Side-chain replacements in a minibinder against a Moraxella TNase-like protein

The target is a TNase-like domain-containing protein from Moraxella, possibly just one domain of it: MQSNPSDDTNAITCRIVGISDGDTATCLDKQNQQLKIRFAQIDAPEKGQDFGQAAKKQLSELIFDKQVALAVHDKDRYGRTVAEVFVDGKNVNKLMVATGYAWAYRAYMTDSDYLLLETQAKSQGIGLWSAPNPIYPEDYRKAKKTN

The starting minibinder is: SIDDYLRNEEDAIEFAIDLYIFVRENGKTELEKKVVSAKKKFDETDDLEEFKEKLKEILEELR

Structure prediction before any mutation:
């Protein structure tokens, strides 16, 4: 039951030219205009958070300098393109969760696959789940440091 | 001078994207590869001074 919009011949395509963190990137479309991408339905560790650099590096390994296809969900108040991102027909948003470098973003998720993938990564103890007490990025953002 | 354009991380990143577009549109395939490599390394290391140095080297080759 995989939901894969990569068969839409009118999907937006662009080339990844920058990774900002594990859920944000920059690409160039066919007109060389920059699109700031916010990865839909996932939340990656913050830059200053444990695994933040690891998540950024994982995303870079998956998509940097590649053509991607975007299944656009929205454009947010800051002008970012909120999208699911595909390389070679593979959903990168889901790969980030499946490999243990992002959480399913419960406040915004509509595809239950993200919760299943997170549960599987957690049960396998991979990525951020290899540490005993991973902190949700939303909790990290809200709280003073837990030191 | 180039140092005027590369004072901080934001300016260096925007310059690199503009340079990437320029070298690609002008068929400078080897320089395109160098820009891509420099940006990838910067994203992995956060070493702004190394990034700026690589961008300066690429500009010298455009002479």
């Amino acid at each position: 039951m995989q939901s894969n919009p990569s068969d839409d011949t009118n999907a937006i395509t662009c080339r990844i030219v920058g990774i900002s963190d594990g859920d944000t990137a920059t690409c160039l479309d066919k007109q060389n205009q920059q699109l700031k991408i916010r990865f839909a339905q996932i939340d990656a560790p913050e830059k200053g958070q444990d695994f933040g650099q690891a998540a950024k590096k994982q995303l870079s390994e998956l998509i940097f300098d590649k053509q991607v296809a975007l299944a656009v969900h929205d454009k947010d108040r800051y002008g970012r393109t909120v999208a699911e991102v595909f390389v070679d027909g593979k959903n990168v948003n889901k790969l980030m969760v499946a490999t243990g470098y992002a959480w399913a973003y419960r406040a915004y998720m509509t595809d239950s696959d993200y919760l299943l993938l997170e549960t599987q990564a957690k049960s396998q103890g991979i990525g951020l789940w290899s540490a005993p007490n991973p902190i949700y990025p939303e909790d990290y953002r809200k709280a003073k440091k837990t030191n | 001078s180039i140092d005027d354009y590369l004072r901080n991380e934001e300016d260096a990143i925007e310059f690199a994207i503009d340079l990437y577009i320029f070298v690609r549109e002008n068929g400078k395939t080897e320089l395109e590869k160098k820009v891509v490599s420099a940006k990838k390394k910067f994203d992995e290391t956060d070493d702004l001074e190394e990034f700026k140095e690589k961008l300066k080297e690429i500009l010298e080759e455009l002479r």

Every structure and every effect on binding described here comes from computation, not experiment.

With I21H and K40R, the binder is predicted to hold the target far less firmly. In the starting design, I21 on the binder's second helix rests against the target's L28 and N32, while K40 on its third helix lies against the target's F64 and forms a salt bridge with E61. The variant cannot be placed reliably. Arginine keeps the positive charge, so a polar histidine beside L28 is the likelier problem, though the replacements are not tested separately. The starting design remains the parent sequence.

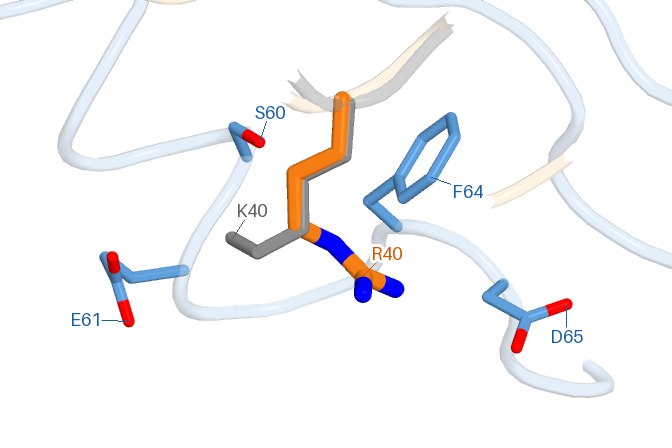
K40R near target S60, E61, F64 and D65, with the variant laid onto the earlier design's pose; the old side chain is gray, the new one orange and the target's residues blue. Here and below, any dashes link polar atoms that lie close in one sampled model; the description keeps to bonds found in a majority of the models.

Once V36P is introduced, the design becomes a weaker binder in the prediction. Binder V36 sits against the target's F64 and D65, and with proline there no dependable binding arrangement emerges. Proline lacks the backbone hydrogen that helical hydrogen bonding needs, so it may distort the third helix. Valine stays.

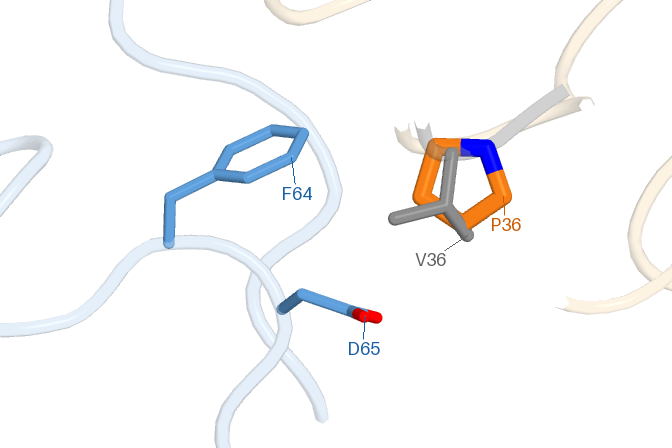
V36P beside target F64 and D65.

Per the model, the pair D18N and D43N probably enhances recognition of the target. Binder D43 hydrogen-bonds to the backbone of target I19 and touches K56. Its successor N43 nestles against I19 and S60, hydrogen-bonds to S60 and makes a backbone hydrogen bond with Q53. On the second helix, D18 has no lasting contact, whereas N18 grazes target Q34. Unlike aspartate, asparagine can donate hydrogen bonds as well as accept them, which may suit these polar surroundings.

Other contacts shift too. Binder E9 gains the target's K47 and K56, and binder I17 reaches T26, while the binder's Y20, R24 and V36 lose their links to R15, N32 and F64, respectively. Both asparagines enter the parent sequence, with the credit shared.

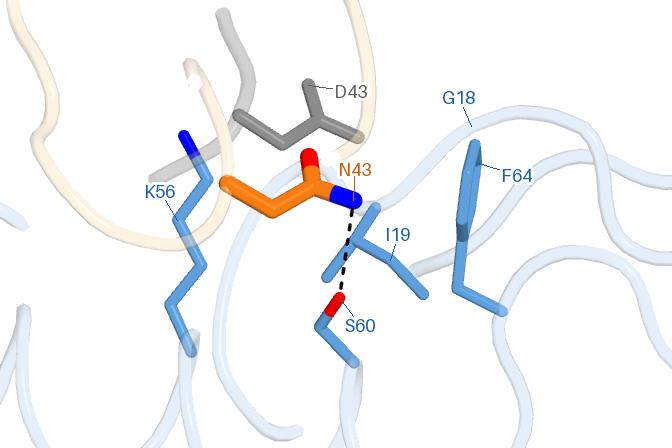
D43N among target G18, I19, K56, S60 and F64.

In the next round, the K40L and N43D variant shows impaired predicted binding. The parent's K40 leans on target F64, and its N43 engages I19, Q53 and S60, but the variant's position on the target is uncertain. Restoring aspartate may undo those polar contacts, and leucine removes a positive charge near the target's acidic E61 and D65. Neither replacement is kept.

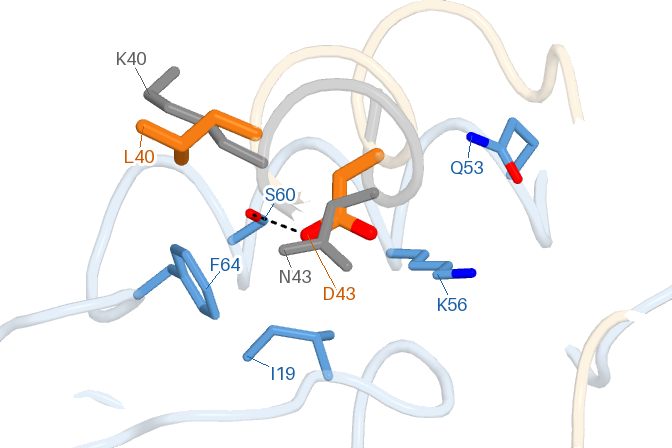
N43D and K40L with target I19, Q53, K56, S60 and F64.

The V36Y binder is computed to bind more weakly than the parent sequence. Valine now contacts only target D65, and with tyrosine the model settles on no clear arrangement. A large ring may simply not fit where the compact valine does, so V36 remains.

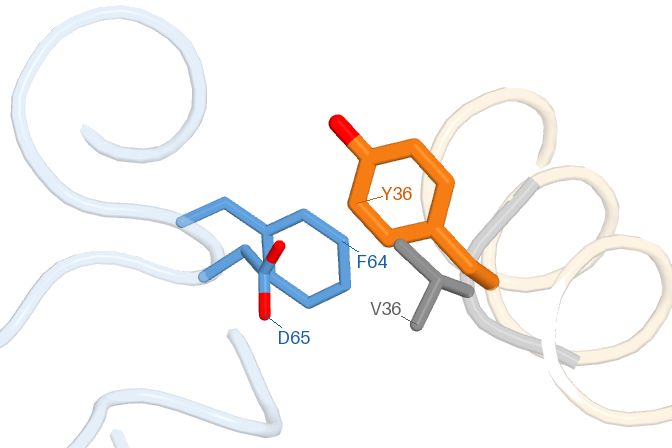
V36Y next to target F64 and D65.

Carrying E25K and N43L, the modelled complex appears far less stable than the parent's. Binder E25, on the second helix, normally hydrogen-bonds to target N32, and N43 to S60. No trustworthy structure shows what takes their place. Lysine cannot accept a hydrogen bond as glutamate does, and leucine's side chain forms none, so either could be responsible. Both are dropped.

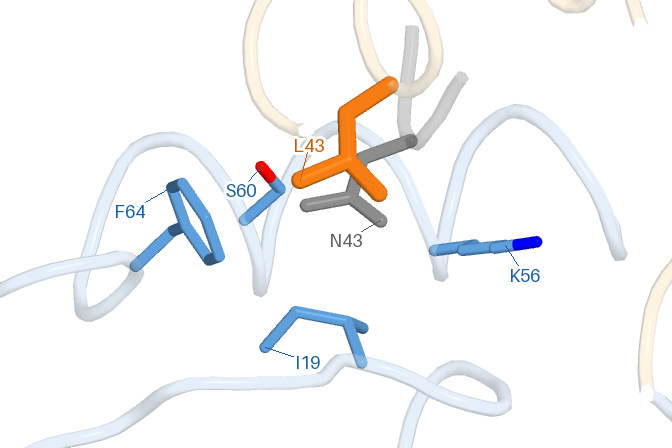
N43L among target I19, K56, S60 and F64.

With K39Q, the binder is expected to grip the target much more firmly. Lysine and glutamine at this third-helix position both hydrogen-bond to the backbone of target V17 and lie against F64, so the contacts do not explain the gain. Perhaps a neutral amide is easier to tuck beside an aromatic ring than a charge that prefers water. Q39 joins the parent sequence, and here the improvement belongs to a single replacement.

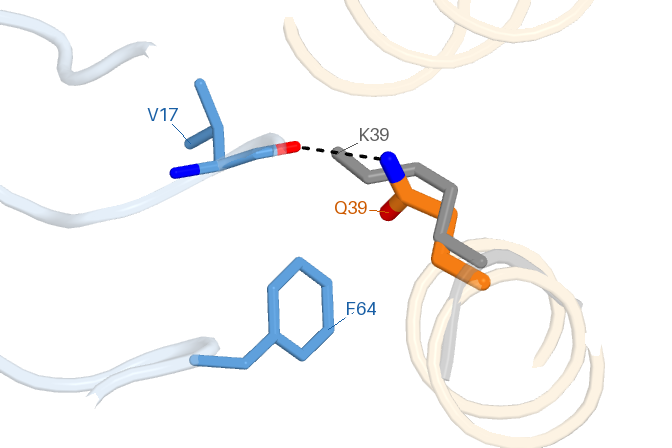
K39Q with target V17 and F64.

Once Q39K and N43L go in together, the design becomes a much weaker binder by prediction. The parent's Q39 holds the target's V17 and F64 and its N43 holds I19, Q53 and S60, whereas the variant cannot be positioned with confidence. Leucine at 43 again accompanies a large loss, but reversing the previous round could account for much of this one. The parent sequence stands.

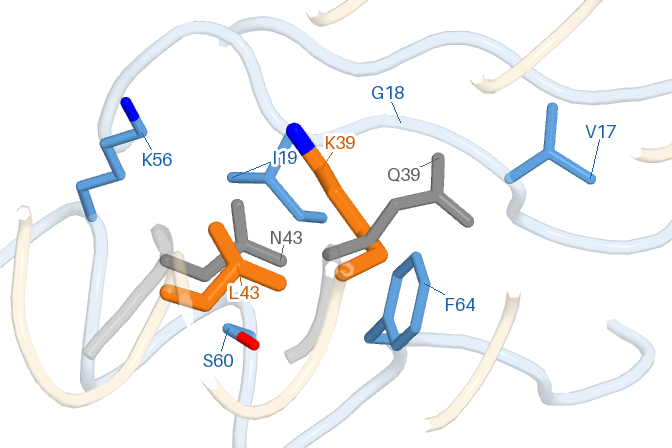
N43L and Q39K with target V17, G18, I19, K56, S60 and F64.

According to the model, combining I13M, I17E and Q39S probably impairs recognition of the target. On the second helix, M13 makes fuller contact with target I19 than I13 does. However, E17 keeps only the target's V17 and T26, losing the isoleucine's contact with Q34. S39 still touches F64 but gives up the hydrogen bond to the V17 backbone, and binder E14 loses its salt bridge to target K36. A charge on a largely nonpolar patch and a serine too short for its partner plausibly outweigh the added packing. None of the three is retained.

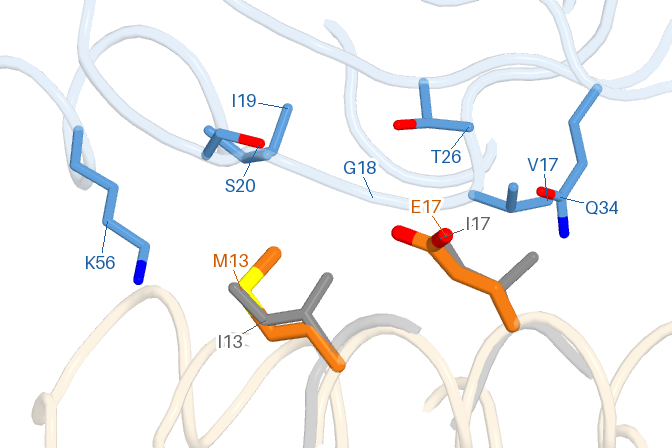
I17E and I13M near target V17, G18, I19, S20, T26, Q34 and K56.

For the variant with E9P, K40R and E44G, computed binding is improved. Binder R40 keeps lysine's contact with target F64 and adds a salt bridge to D65. The other two replacements remove contacts: P9 gives up the salt bridges from E9 to the target's K47 and K56, and G44 loses touch with K57 while keeping a backbone hydrogen bond to Q53. Arginine's longer reach is the most visible benefit, although its share is not isolated. All three carry forward, which also suggests that K40R was not the main trouble in the first round.

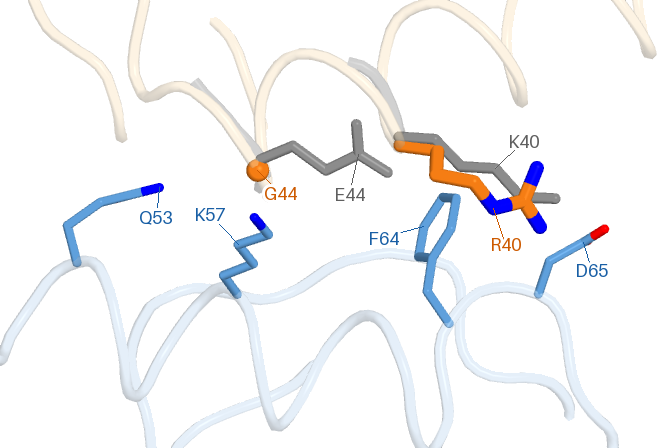
E44G and K40R with target Q53, K57, F64 and D65.

The binder bearing I21F, R24H and R40H is predicted to bind far more weakly than the parent sequence. F21 meets the same target residues as isoleucine, L28 and N32. H24 just brushes that pair, where R24 sat close to the like-charged target R15. H40 stays on F64 but trades the D65 salt bridge for a hydrogen bond to E61. That trade, or an awkward fit for the ring at 21, may contribute, but the contacts hardly account for so large a drop. The parent sequence is unchanged.

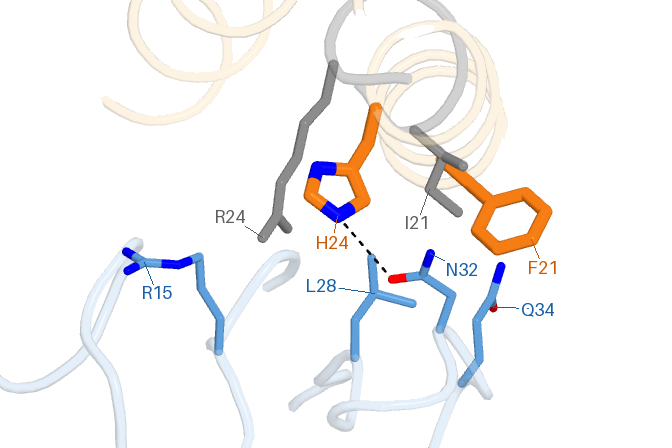
I21F and R24H near target R15, L28, N32 and Q34.

Carrying D11S and R24L, the complex appears more stable than the parent's in the model. Neither aspartate nor serine at binder position 11 makes a consistent contact. L24 only skims target N32, but it removes the positive charge next to target R15. Relief of that repulsion is a reasonable explanation, and the gain comes even though binder E14 loses a hydrogen bond to target Q34. Both replacements pass into the parent sequence.

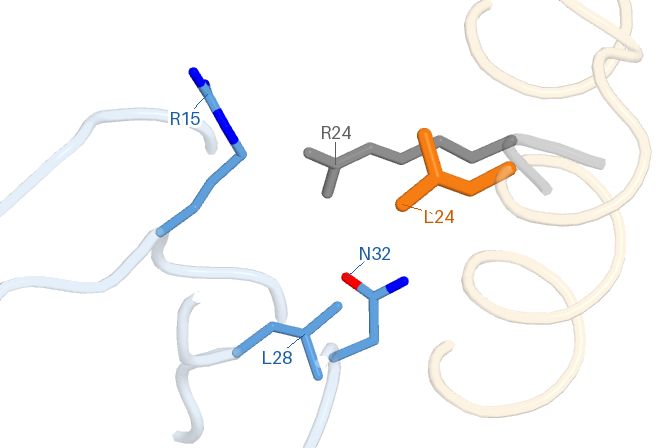
R24L near target R15, L28 and N32.

With N18H, F42E and D46N, the binder's predicted hold on the target is far looser. In the parent, N18 now hydrogen-bonds to target Q34, F42 lightly touches Q53 and K56, and D46, in the loop after the third helix, rests on Q53 and forms a salt bridge with K56. The variant has no well-defined placement. Neutralizing D46 rules out that salt bridge, and exchanging phenylalanine for a charge might unsettle the binder's own fold. All three are discarded.

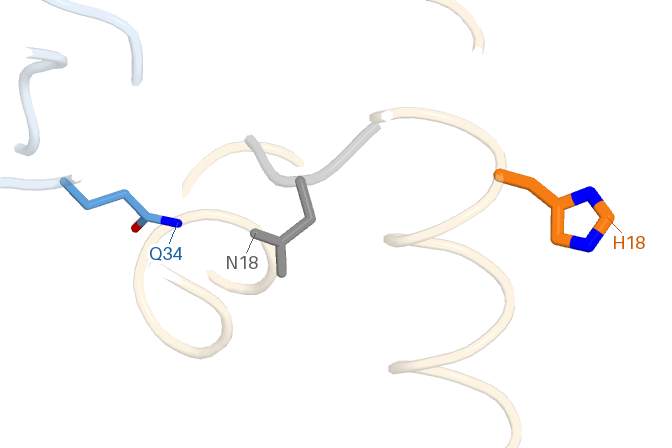
N18H beside target Q34, with the variant laid onto the earlier design's pose.

Once L24R, R40K and G44S are introduced, the result is a weaker binder, as computed. R24 brings back the like charge near target R15, and K40 keeps F64 but loses the salt bridge to D65. S44 contacts target K57 and makes a backbone hydrogen bond with Q53, both residues that glycine now scarcely reaches, yet the variant still falls behind. This supports the earlier readings of positions 24 and 40 without separating them, and the parent sequence stays.

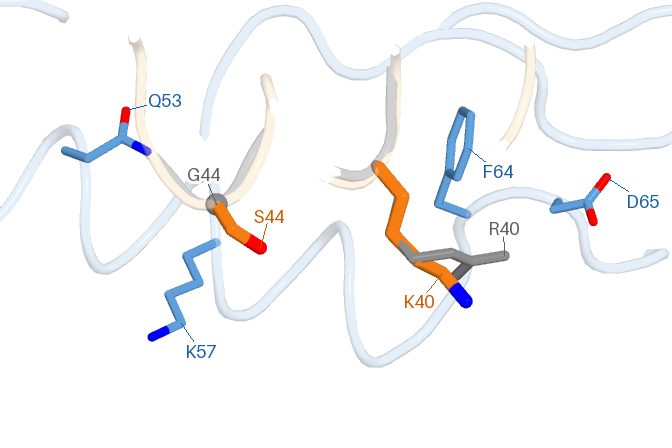
G44S and R40K with target Q53, K57, F64 and D65.

Per the model, I2L with D3E probably leaves recognition of the target about as it was. Both are conservative replacements on the first helix, and neither position makes a stable contact before or after. Binder D46 loses its salt bridge to target K56 with little apparent cost, so that bridge may be dispensable. The replacements are not adopted.

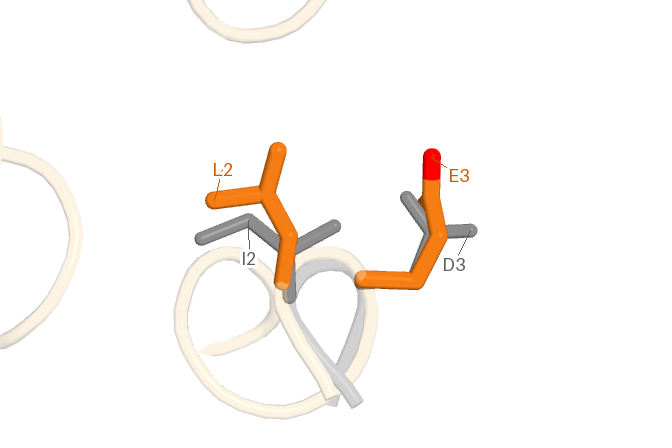
I2L and D3E, with no target residue close enough to be drawn.

Binding-wise, the I17Y, V36F and T45H variant is predicted to be severely impaired. The parent's I17 fits against the target's V17, G18, T26 and Q34, its V36 against D65, and its T45 makes glancing contact with Q53. The model finds no convincing arrangement for the variant. Every replacement adds a bulky ring, so crowding is a plausible cause, in line with V36Y. None is kept.

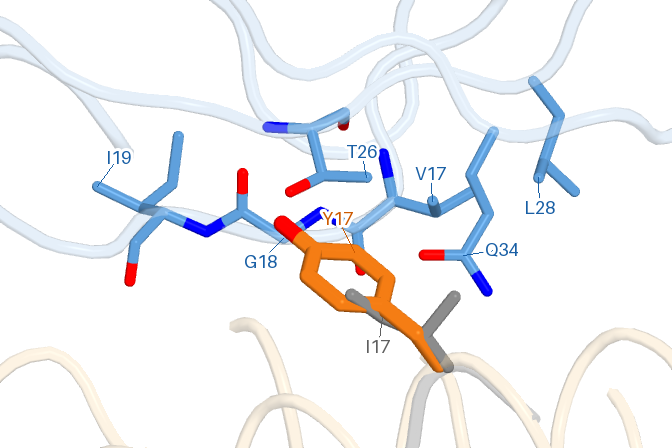
I17Y near target V17, G18, I19, T26, L28 and Q34, with the variant laid onto the earlier design's pose.

The best design overall is the parent sequence established in round twelve, carrying E9P, D11S, D18N, R24L, K39Q, K40R, D43N and E44G. Its interface is modelled with confidence, and it is predicted to bind far better than the starting design: SIDDYLRNPESAIEFAINLYIFVLENGKTELEKKVVSAQRKFNGTDDLEEFKEKLKEILEELR

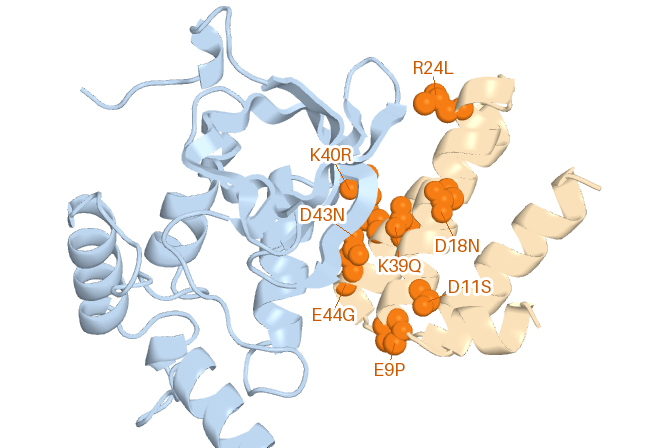
The whole final complex, with the target pale blue, the binder pale orange and the side chains that differ from the start shown as orange spheres.

The predictions favor a binder whose second helix covers the target's strands around V17, T26 and L28, using branched nonpolar side chains at 17 and 21 alongside Y20. Polar contacts surround that patch: binder N18 and E25 hydrogen-bond to target Q34 and N32, and binder E10 and E14 pair with target K47 and K36. Position 24, near target R15, seems better off uncharged.

On the binder's third helix, they favor a compact valine at 36, glutamine at 39 for the target's V17 backbone and F64, arginine at 40 to span F64 and D65, and asparagine at 43 for I19, Q53 and S60. Just beyond, binder D46 meets target Q53 and K56. The clearest evidence is for glutamine over lysine at 39 and against proline or tyrosine at 36, since those were tested alone. From combined replacements, the predictions more tentatively advise against rings at 17 or 21, an acid at 17, a short side chain at 39, and leucine or aspartate at 43.